# Shaping a minibinder for a fibronectin type-III domain-containing protein

This site on a fibronectin type-III domain-containing protein mixes exposed leucines and valine with arginines, lysines, histidines and acidic residues. The chemical problem is to cover nonpolar surface while leaving the charged groups either a partner or access to water.

Target sequence: MRRIKALLDFVRTSPENLLARANAVYTGLNGNPAYTRLPVDLSEFRVEVDAFAAAIAEALDGGKRAFAERKRRGEVVVHMLLQFAHYVEANCNGQLQTFLSSGFQPAPTSRSKTPPLSEAIRKIVPGSNSGELLVTLIAVAEAYSYQLRWAPAGTEQTSDAWTVQPIGNTRPATLIKGLIPATAYVFQVRAVTDSGYTDWSDSVTRICT

Starting minibinder, 66 residues: SELSEELLEELYEMLEEYLEYFDELYEDEDDDDDDYFSMDPETFMKMMVEIYTPEELREFIEDFRQ

Predicted complex (target, then binder):
Amino acid sequence: MRRIKALLDFVRTSPENLLARANAVYTGLNGNPAYTRLPVDLSEFRVEVDAFAAAIAEALDGGKRAFAERKRRGEVVVHMLLQFAHYVEANCNGQLQTFLSSGFQPAPTSRSKTPPLSEAIRKIVPGSNSGELLVTLIAVAEAYSYQLRWAPAGTEQTSDAWTVQPIGNTRPATLIKGLIPATAYVFQVRAVTDSGYTDWSDSVTRICT
Amino acid sequence: SELSEELLEELYEMLEEYLEYFDELYEDEDDDDDDYFSMDPETFMKMMVEIYTPEELREFIEDFRQ
């Protein structure tokens, strides 16, 4: 039986993606009863991830010093992620759902690329109450789970504008609450597969009622 | 278990190939951009040998080469 190993692609990716991966792991490990003896203090990890985020922002204006600091901060974050990955591999008891609860992705069983999602949102309709939308996803082959994200239209460039919600099953439709009525929202989804995350889907824009 | 020079050389070679594999995964992104985080193989190896045992490193190499 093959042991579940973490996909370590965060060591070579965009700074923004490394930050997103670090935040996903933080969220997965924080308060998770499966992983109680963590090798790195989560509060310390939070501090370093926040410092990396600040370094990304400071590097937007350019400059060799700012790029070097962002790289150094990224390496600190990667070092902590590797320690978590090693720990999660040892403590998930070979259970895929327990492994995925960490926020890590399993290493692929094949090195073939997963096709990008072109149409993964079947429909978005109003929920029962104002400020609610129901999102129905299209099932993607080989997917273990999905991530749905949304942001107010026109704010897509701001990383803080996006709200991300994991989705384990495409049925039933996912209820999204707390939206501002009469506001247009952009929705995207990606699948979690053996090869890692797919690309984010094409955007679907919907006005919340 | 002990870290031999032979194991370290094999690990370094594998990590270079592994990093190339990651480039393939992100082919749709513009990876020639200066705004790209990339850990060099030497730094990656140092972290791996700090965290993993020699036995785990040998398993890692074997699994990758499958």

The binder touches the target with three helices and the long loop after helix 1. Below, target residues are labelled as such, and all others are the binder's. Structures and binding effects alike are model predictions, so experiments might show something different.

## Mutant 1

If the binder takes isoleucine in place of Tyr18, valine in place of Tyr21, serine in place of Asp35 and tryptophan in place of Glu59, predicted binding goes down.

Ile18 loses the tyrosine's packing against target Leu8, and the salt bridges from positions 35 and 59 to target Arg70 and Arg3 disappear. The binder shifts, with Ser35 hydrogen-bonding to target Arg206 and Trp59 resting on target Lys5, apparently without making up the loss. The starting sequence remains the working design.

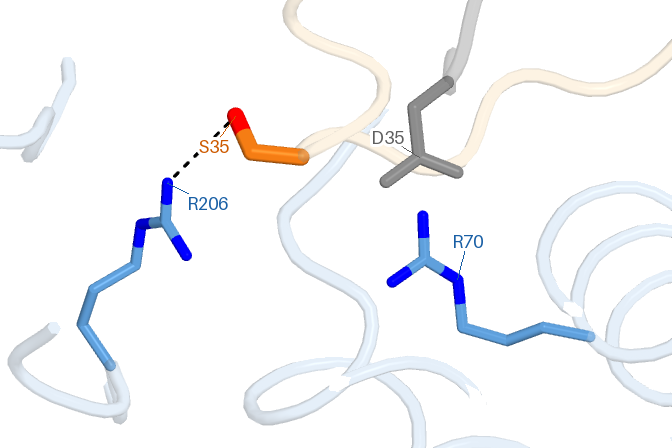
Serine in place of Asp35 with target Arg70 and Arg206; close-ups show old side chains in gray, new ones in orange and target residues in blue. These views use one predicted model apiece and draw its polar contacts as dashes; the text counts only contacts that most of the models share.

## Mutant 2

With tyrosine in place of Asp28, arginine in place of Asp35, alanine in place of Glu50 and asparagine in place of Tyr52, predicted binding falls sharply.

No reliable complex emerges, so only the old contacts offer clues. Arg35 would put a positive charge near target Arg70, while the substitutions at 50 and 52 remove the side chains that meet target His79 and His86.

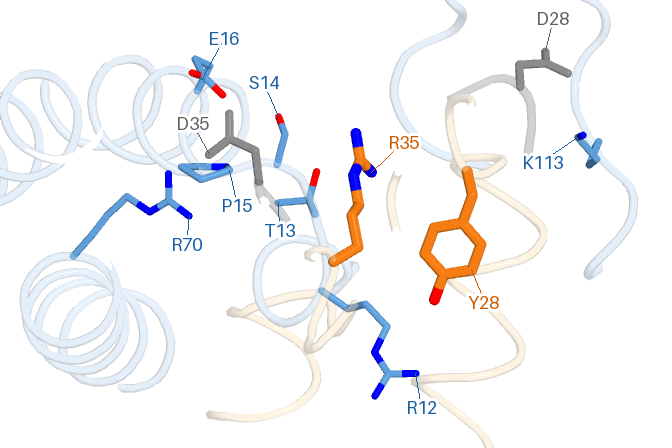
Tyrosine in place of Asp28 and arginine in place of Asp35, overlaid on the earlier pose with target Arg12 to Glu16 and Arg70.

## Mutant 3

Putting phenylalanine in place of Tyr21, leucine in place of Phe22, isoleucine in place of Glu56 and histidine in place of Phe60 weakens modelled binding.

Phe22 covers target Leu8, Asp9, Val11 and Arg12, whereas leucine reaches only the aspartate. His60 leaves target Leu8 for target Lys5 and Glu89, and Ile56 cannot keep the hydrogen bond to target His86. Uncovering nonpolar surface may contribute to the loss.

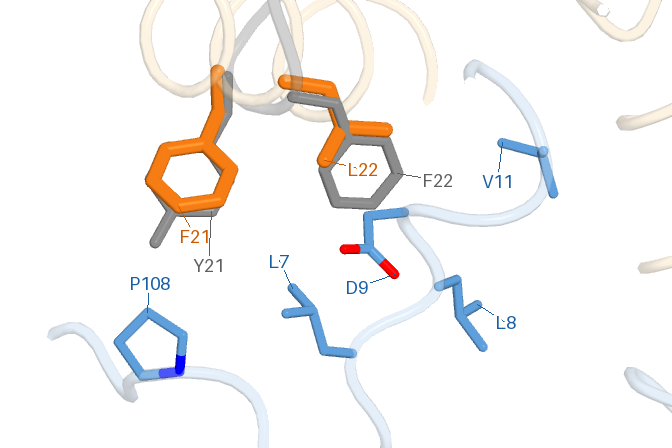
Leucine in place of Phe22 and phenylalanine in place of Tyr21, with target Leu7, Leu8, Asp9 and Val11.

## Mutant 4

Carrying serine in place of Asp35 and glutamine in place of Phe64, the mutant is predicted to bind like the working design, which stays unchanged.

Ser35 gives up the salt bridge to target Arg70 and only grazes target Ser14 and Pro15. Position 64 has no lasting contact either way. The bridge seems dispensable, suggesting that the other substitutions matter more in mutant 1.

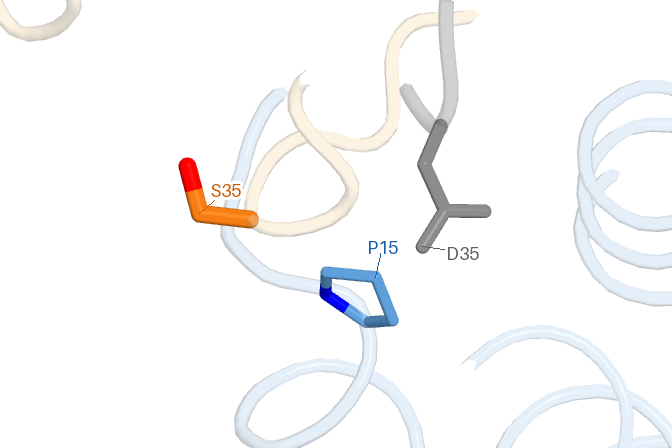
Serine in place of Asp35, with target Pro15.

## Mutant 5

If we put serine in place of Phe37, histidine in place of Met47, glutamine in place of Met48 and tryptophan in place of Ile51, computed binding drops steeply.

The mutant cannot be placed with confidence. In the working design, Phe37 nestles among residues including target Val11, Leu18 and Val78, while the other three, on helix 2, cover target Leu8, His79, Leu82, Gln83 and His86. Disturbing so much packing at once probably explains the drop.

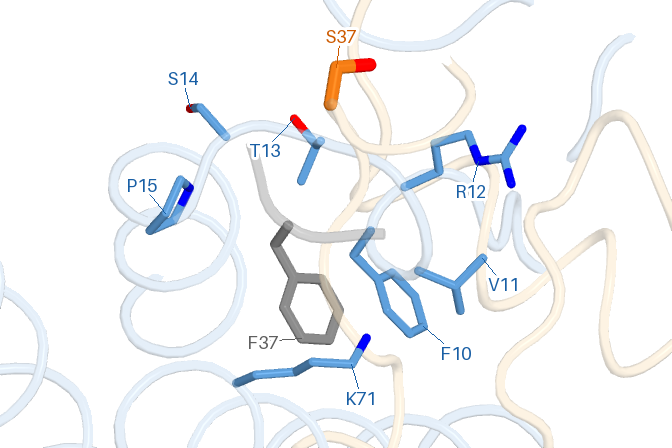
Serine in place of Phe37, overlaid on the earlier pose with target Phe10 to Pro15 and Lys71.

## Mutant 6

With serine in place of Asp23 and tyrosine in place of Arg65, predicted binding goes up.

On helix 1, Ser23 still touches target Arg12, though the salt bridge is gone. On helix 3, Tyr65 lies against target Arg171, where Arg65 had no lasting contact. An aromatic ring plausibly suits that cation better than another positive charge does, but neither substitution is tested alone. Both enter the working design.

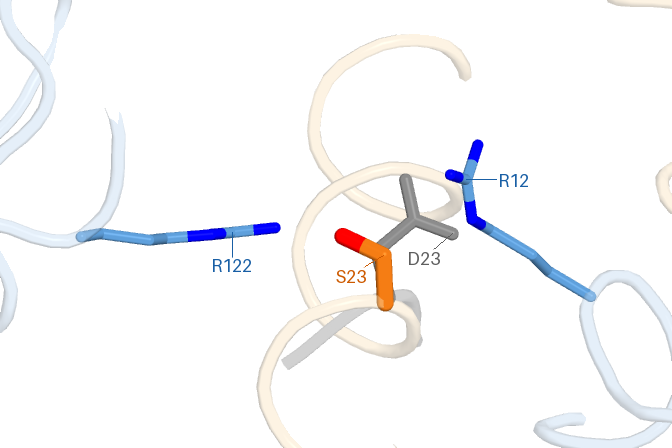
Serine in place of Asp23, with target Arg12 and Arg122.

## Mutant 7

Introducing valine in place of Glu20 and glutamine in place of Met47 makes modelled binding weaker.

Glu20 only brushes target Arg122 and Lys123, so valine forfeits little direct contact. Gln47 meets target His79 and Leu82 just as methionine does, but its amide is costlier to take out of water and may be a poorer neighbour for leucine.

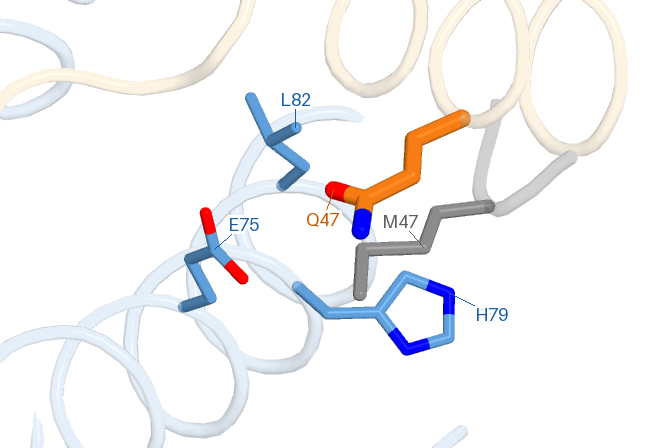
Glutamine in place of Met47, with target Glu75, His79 and Leu82.

## Mutant 8

Carrying tryptophan in place of Tyr21, glutamine in place of Glu29, arginine in place of Met39 and tyrosine in place of Met48, the mutant is expected to bind far worse than the working design.

In the loop, Met39 forms a backbone hydrogen bond with target Val11 and fits against target Val11, Glu75 and Val78. Arginine loses all of this and sits beside the like-charged target Arg12. That is a likely cause, although the bulkier Tyr48, against target Leu8 and Leu82, may contribute.

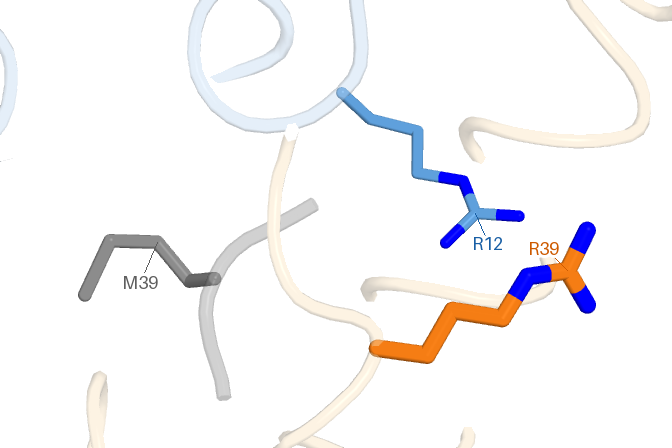
Arginine in place of Met39, with target Arg12.

## Mutant 9

If the binder takes aspartate in place of Glu24 and leucine in place of Asp34, predicted binding stays flat.

The shorter Asp24 touches target Arg122 without the former salt bridge, and Leu34 lets go of target Phe67 and Arg70. These contacts appear to add little, and neither substitution is kept.

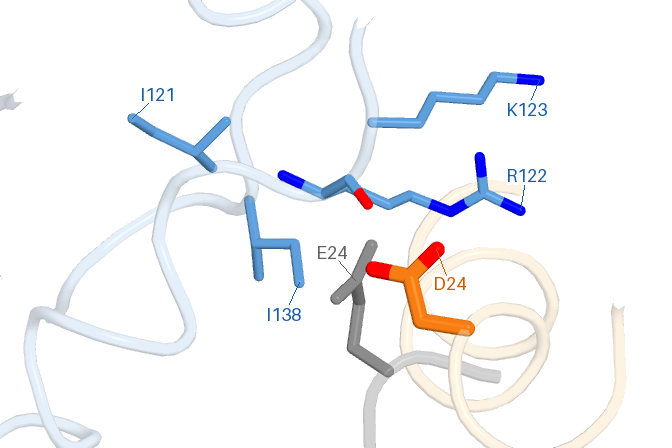
Aspartate in place of Glu24, with target Arg122 and Lys123.

## Mutant 10

With glycine in place of Met48, glutamine in place of Glu50, serine in place of Tyr52 and glutamine in place of Tyr65, computed binding goes far down.

No dependable arrangement is found. The old side chains meet target Leu82, His79, His86 and Arg171, respectively. Glycine and serine offer much less packing surface, and glycine may also loosen helix 2.

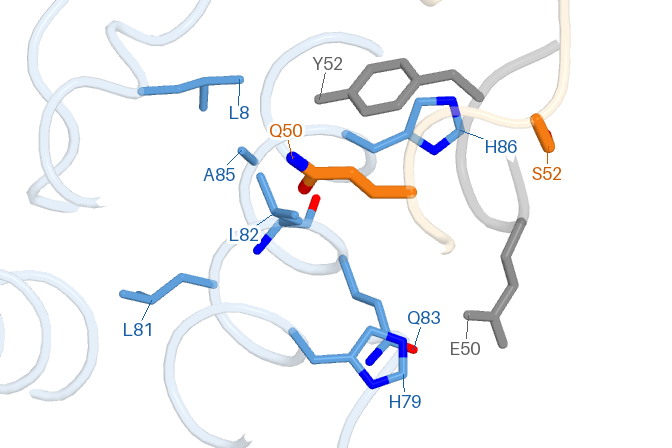
Serine in place of Tyr52 and glutamine in place of Glu50, overlaid on the earlier pose with target His79, Leu82 and His86.

## Mutant 11

Putting tyrosine in place of Leu19, alanine in place of Glu50, serine in place of Ile51 and aspartate in place of Glu59 makes predicted binding much weaker.

Tyr19 still covers target Val11 and Arg12, and Asp59 still pairs with target Lys5, so suspicion falls on helix 2. Ala50 loses the hydrogen bond to target His79. Ser51 trades packing against target Leu82, Gln83 and His86 for a backbone hydrogen bond to that last residue.

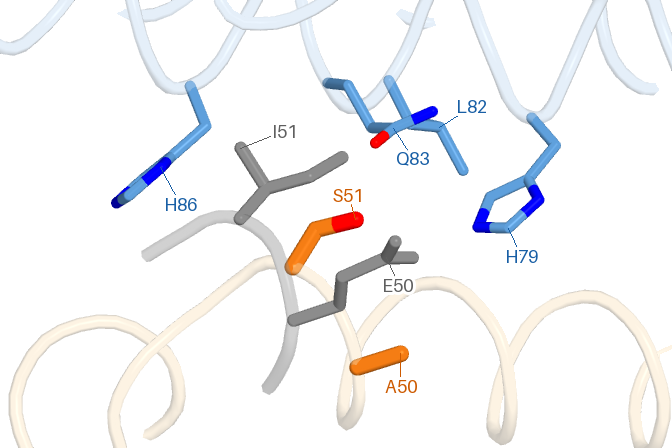
Serine in place of Ile51 and alanine in place of Glu50, with target His79, Leu82, Gln83 and His86.

## Mutant 12

Carrying threonine in place of Asp40 and glutamine in place of Ile51, the mutant is predicted to bind far worse than the working design.

Position 40 hardly engages the target in either form. Gln51 keeps isoleucine's neighbours and adds hydrogen bonding to target His86, yet Phe44 and Met48 both come away from target Leu82. New hydrogen bonds apparently cannot pay for a disrupted hydrophobic cluster.

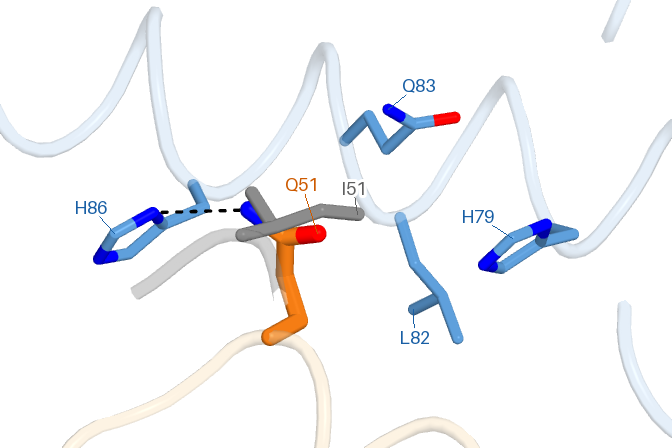
Glutamine in place of Ile51, with target His79, Leu82, Gln83 and His86.

## Mutant 13

If we put valine in place of Phe22, asparagine in place of Tyr26, valine in place of Glu29 and tryptophan in place of Phe60, predicted binding goes up.

Where Tyr26 only skims target Arg12, the amide of Asn26 hydrogen-bonds to the backbone of target Asp9 and Arg12. Val22 touches both residues, whereas Phe22 by now reaches only the aspartate. The larger ring of Trp60 retains target Leu8 and adds target Lys5, while Val29 makes no lasting contact. The gain may be shared, and all four substitutions join the working design.

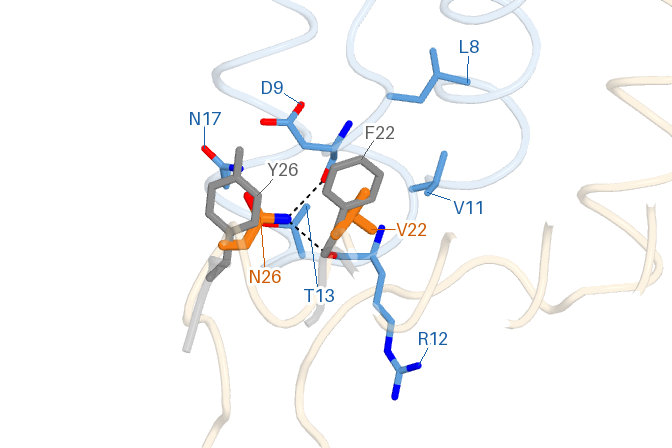
Asparagine in place of Tyr26 and valine in place of Phe22, with target Leu8, Asp9, Val11 and Arg12.

## Mutant 14

With threonine in place of Asp30 and aspartate in place of Glu62, modelled binding stays put.

Neither position, in the loop or on helix 3, holds the target before or after. Asp63 loses a salt bridge to target Arg2 at no evident cost. The working design is unchanged.

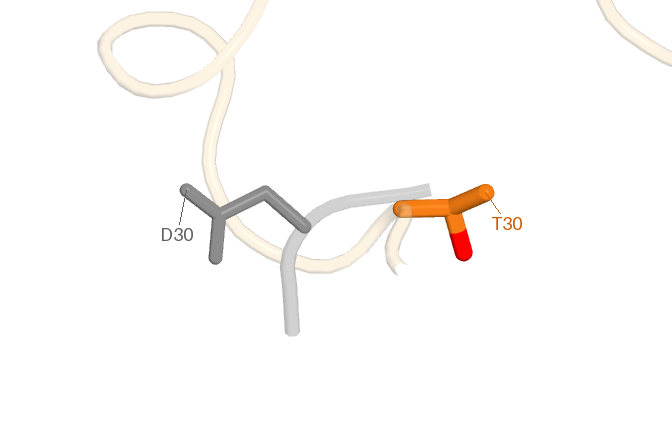
Threonine in place of Asp30, with no target residue near enough to draw.

## Mutant 15

Introducing leucine in place of Glu13, lysine in place of Glu20, phenylalanine in place of Ile51 and valine in place of Gln66 weakens predicted binding.

Helix 1 loses the salt bridges from Glu13 to target Lys123 and from Glu20 to target Arg12, and position 66 loses its hydrogen bond to target Arg2. Phe51 extends to target His79, but Phe44 leaves target Leu82. Lost polar pairing, crowding or both could be responsible.

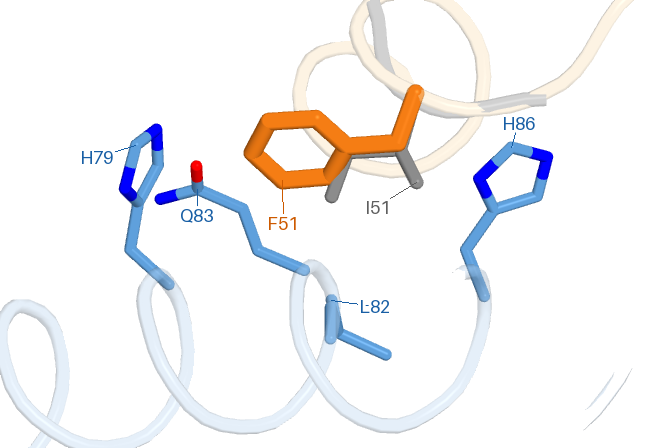
Phenylalanine in place of Ile51, with target His79, Leu82, Gln83 and His86.

## Mutant 16

Carrying alanine in place of Pro54 and tryptophan in place of Phe64, the mutant is expected to bind about as well as the working design.

Position 54 stays out of the interface. Trp64 turns a glancing touch on target Arg111 into packing and a backbone hydrogen bond, so the contacts do not explain the flat result. Neither substitution is kept.

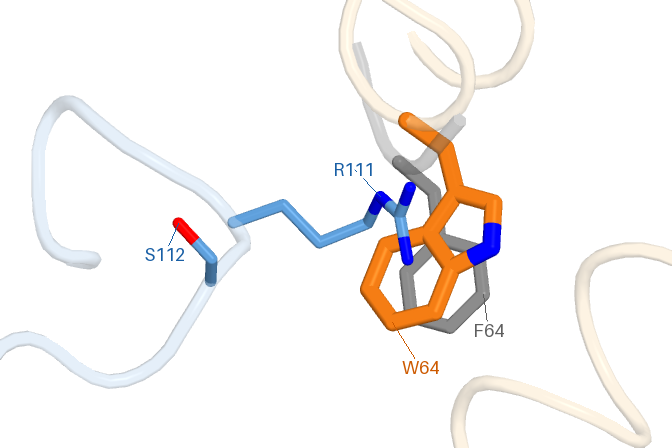
Tryptophan in place of Phe64, with target Arg111 and Ser112.

## What this target wants

The best design overall is mutant 13, which includes the substitutions of mutant 6 and is predicted to bind far better than the start.

Final sequence: SELSEELLEELYEMLEEYLEYVSELNEDVDDDDDDYFSMDPETFMKMMVEIYTPEELREWIEDFYQ

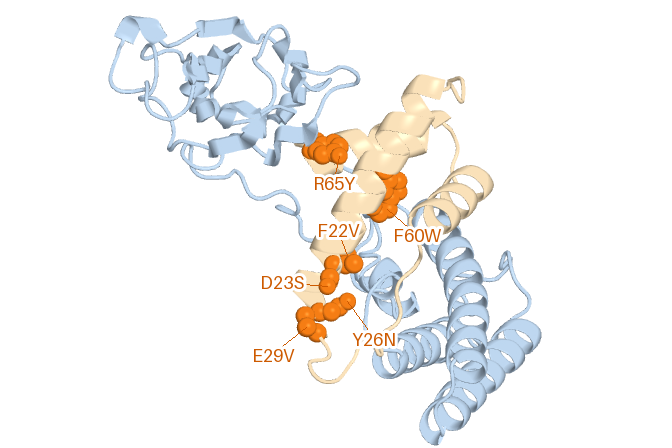
The final complex, with the target pale blue, the binder pale orange and side chains that differ from the start as orange spheres.

Because every mutant combines substitutions, lessons about single positions are inferences. The predictions favor a hydrophobic centre: Phe37 and Met39 against target Val11 and Val78, secured by backbone hydrogen bonds, and Phe44, Met47, Met48 and Ile51 around target Leu82. Position 51 seems to need a medium-sized nonpolar side chain, since mutants with serine, glutamine, phenylalanine or tryptophan there all fare worse.

Around that centre, they favor aromatic rings at 52, 60 and 65, facing target His86, Leu8 and Arg171, and compact residues at 22, 23 and 26, with Asn26 reaching the target backbone. Glu13, Glu20, Glu50 and Glu56 have polar partners and look worth retaining, whereas the salt bridges from 23, 24 and 35 appear expendable.

The predictions argue against polar residues in the hydrophobic centre, even when they add hydrogen bonds, against shrinking Phe37 or Tyr52, and against positive charges beside target Arg12 or Arg70.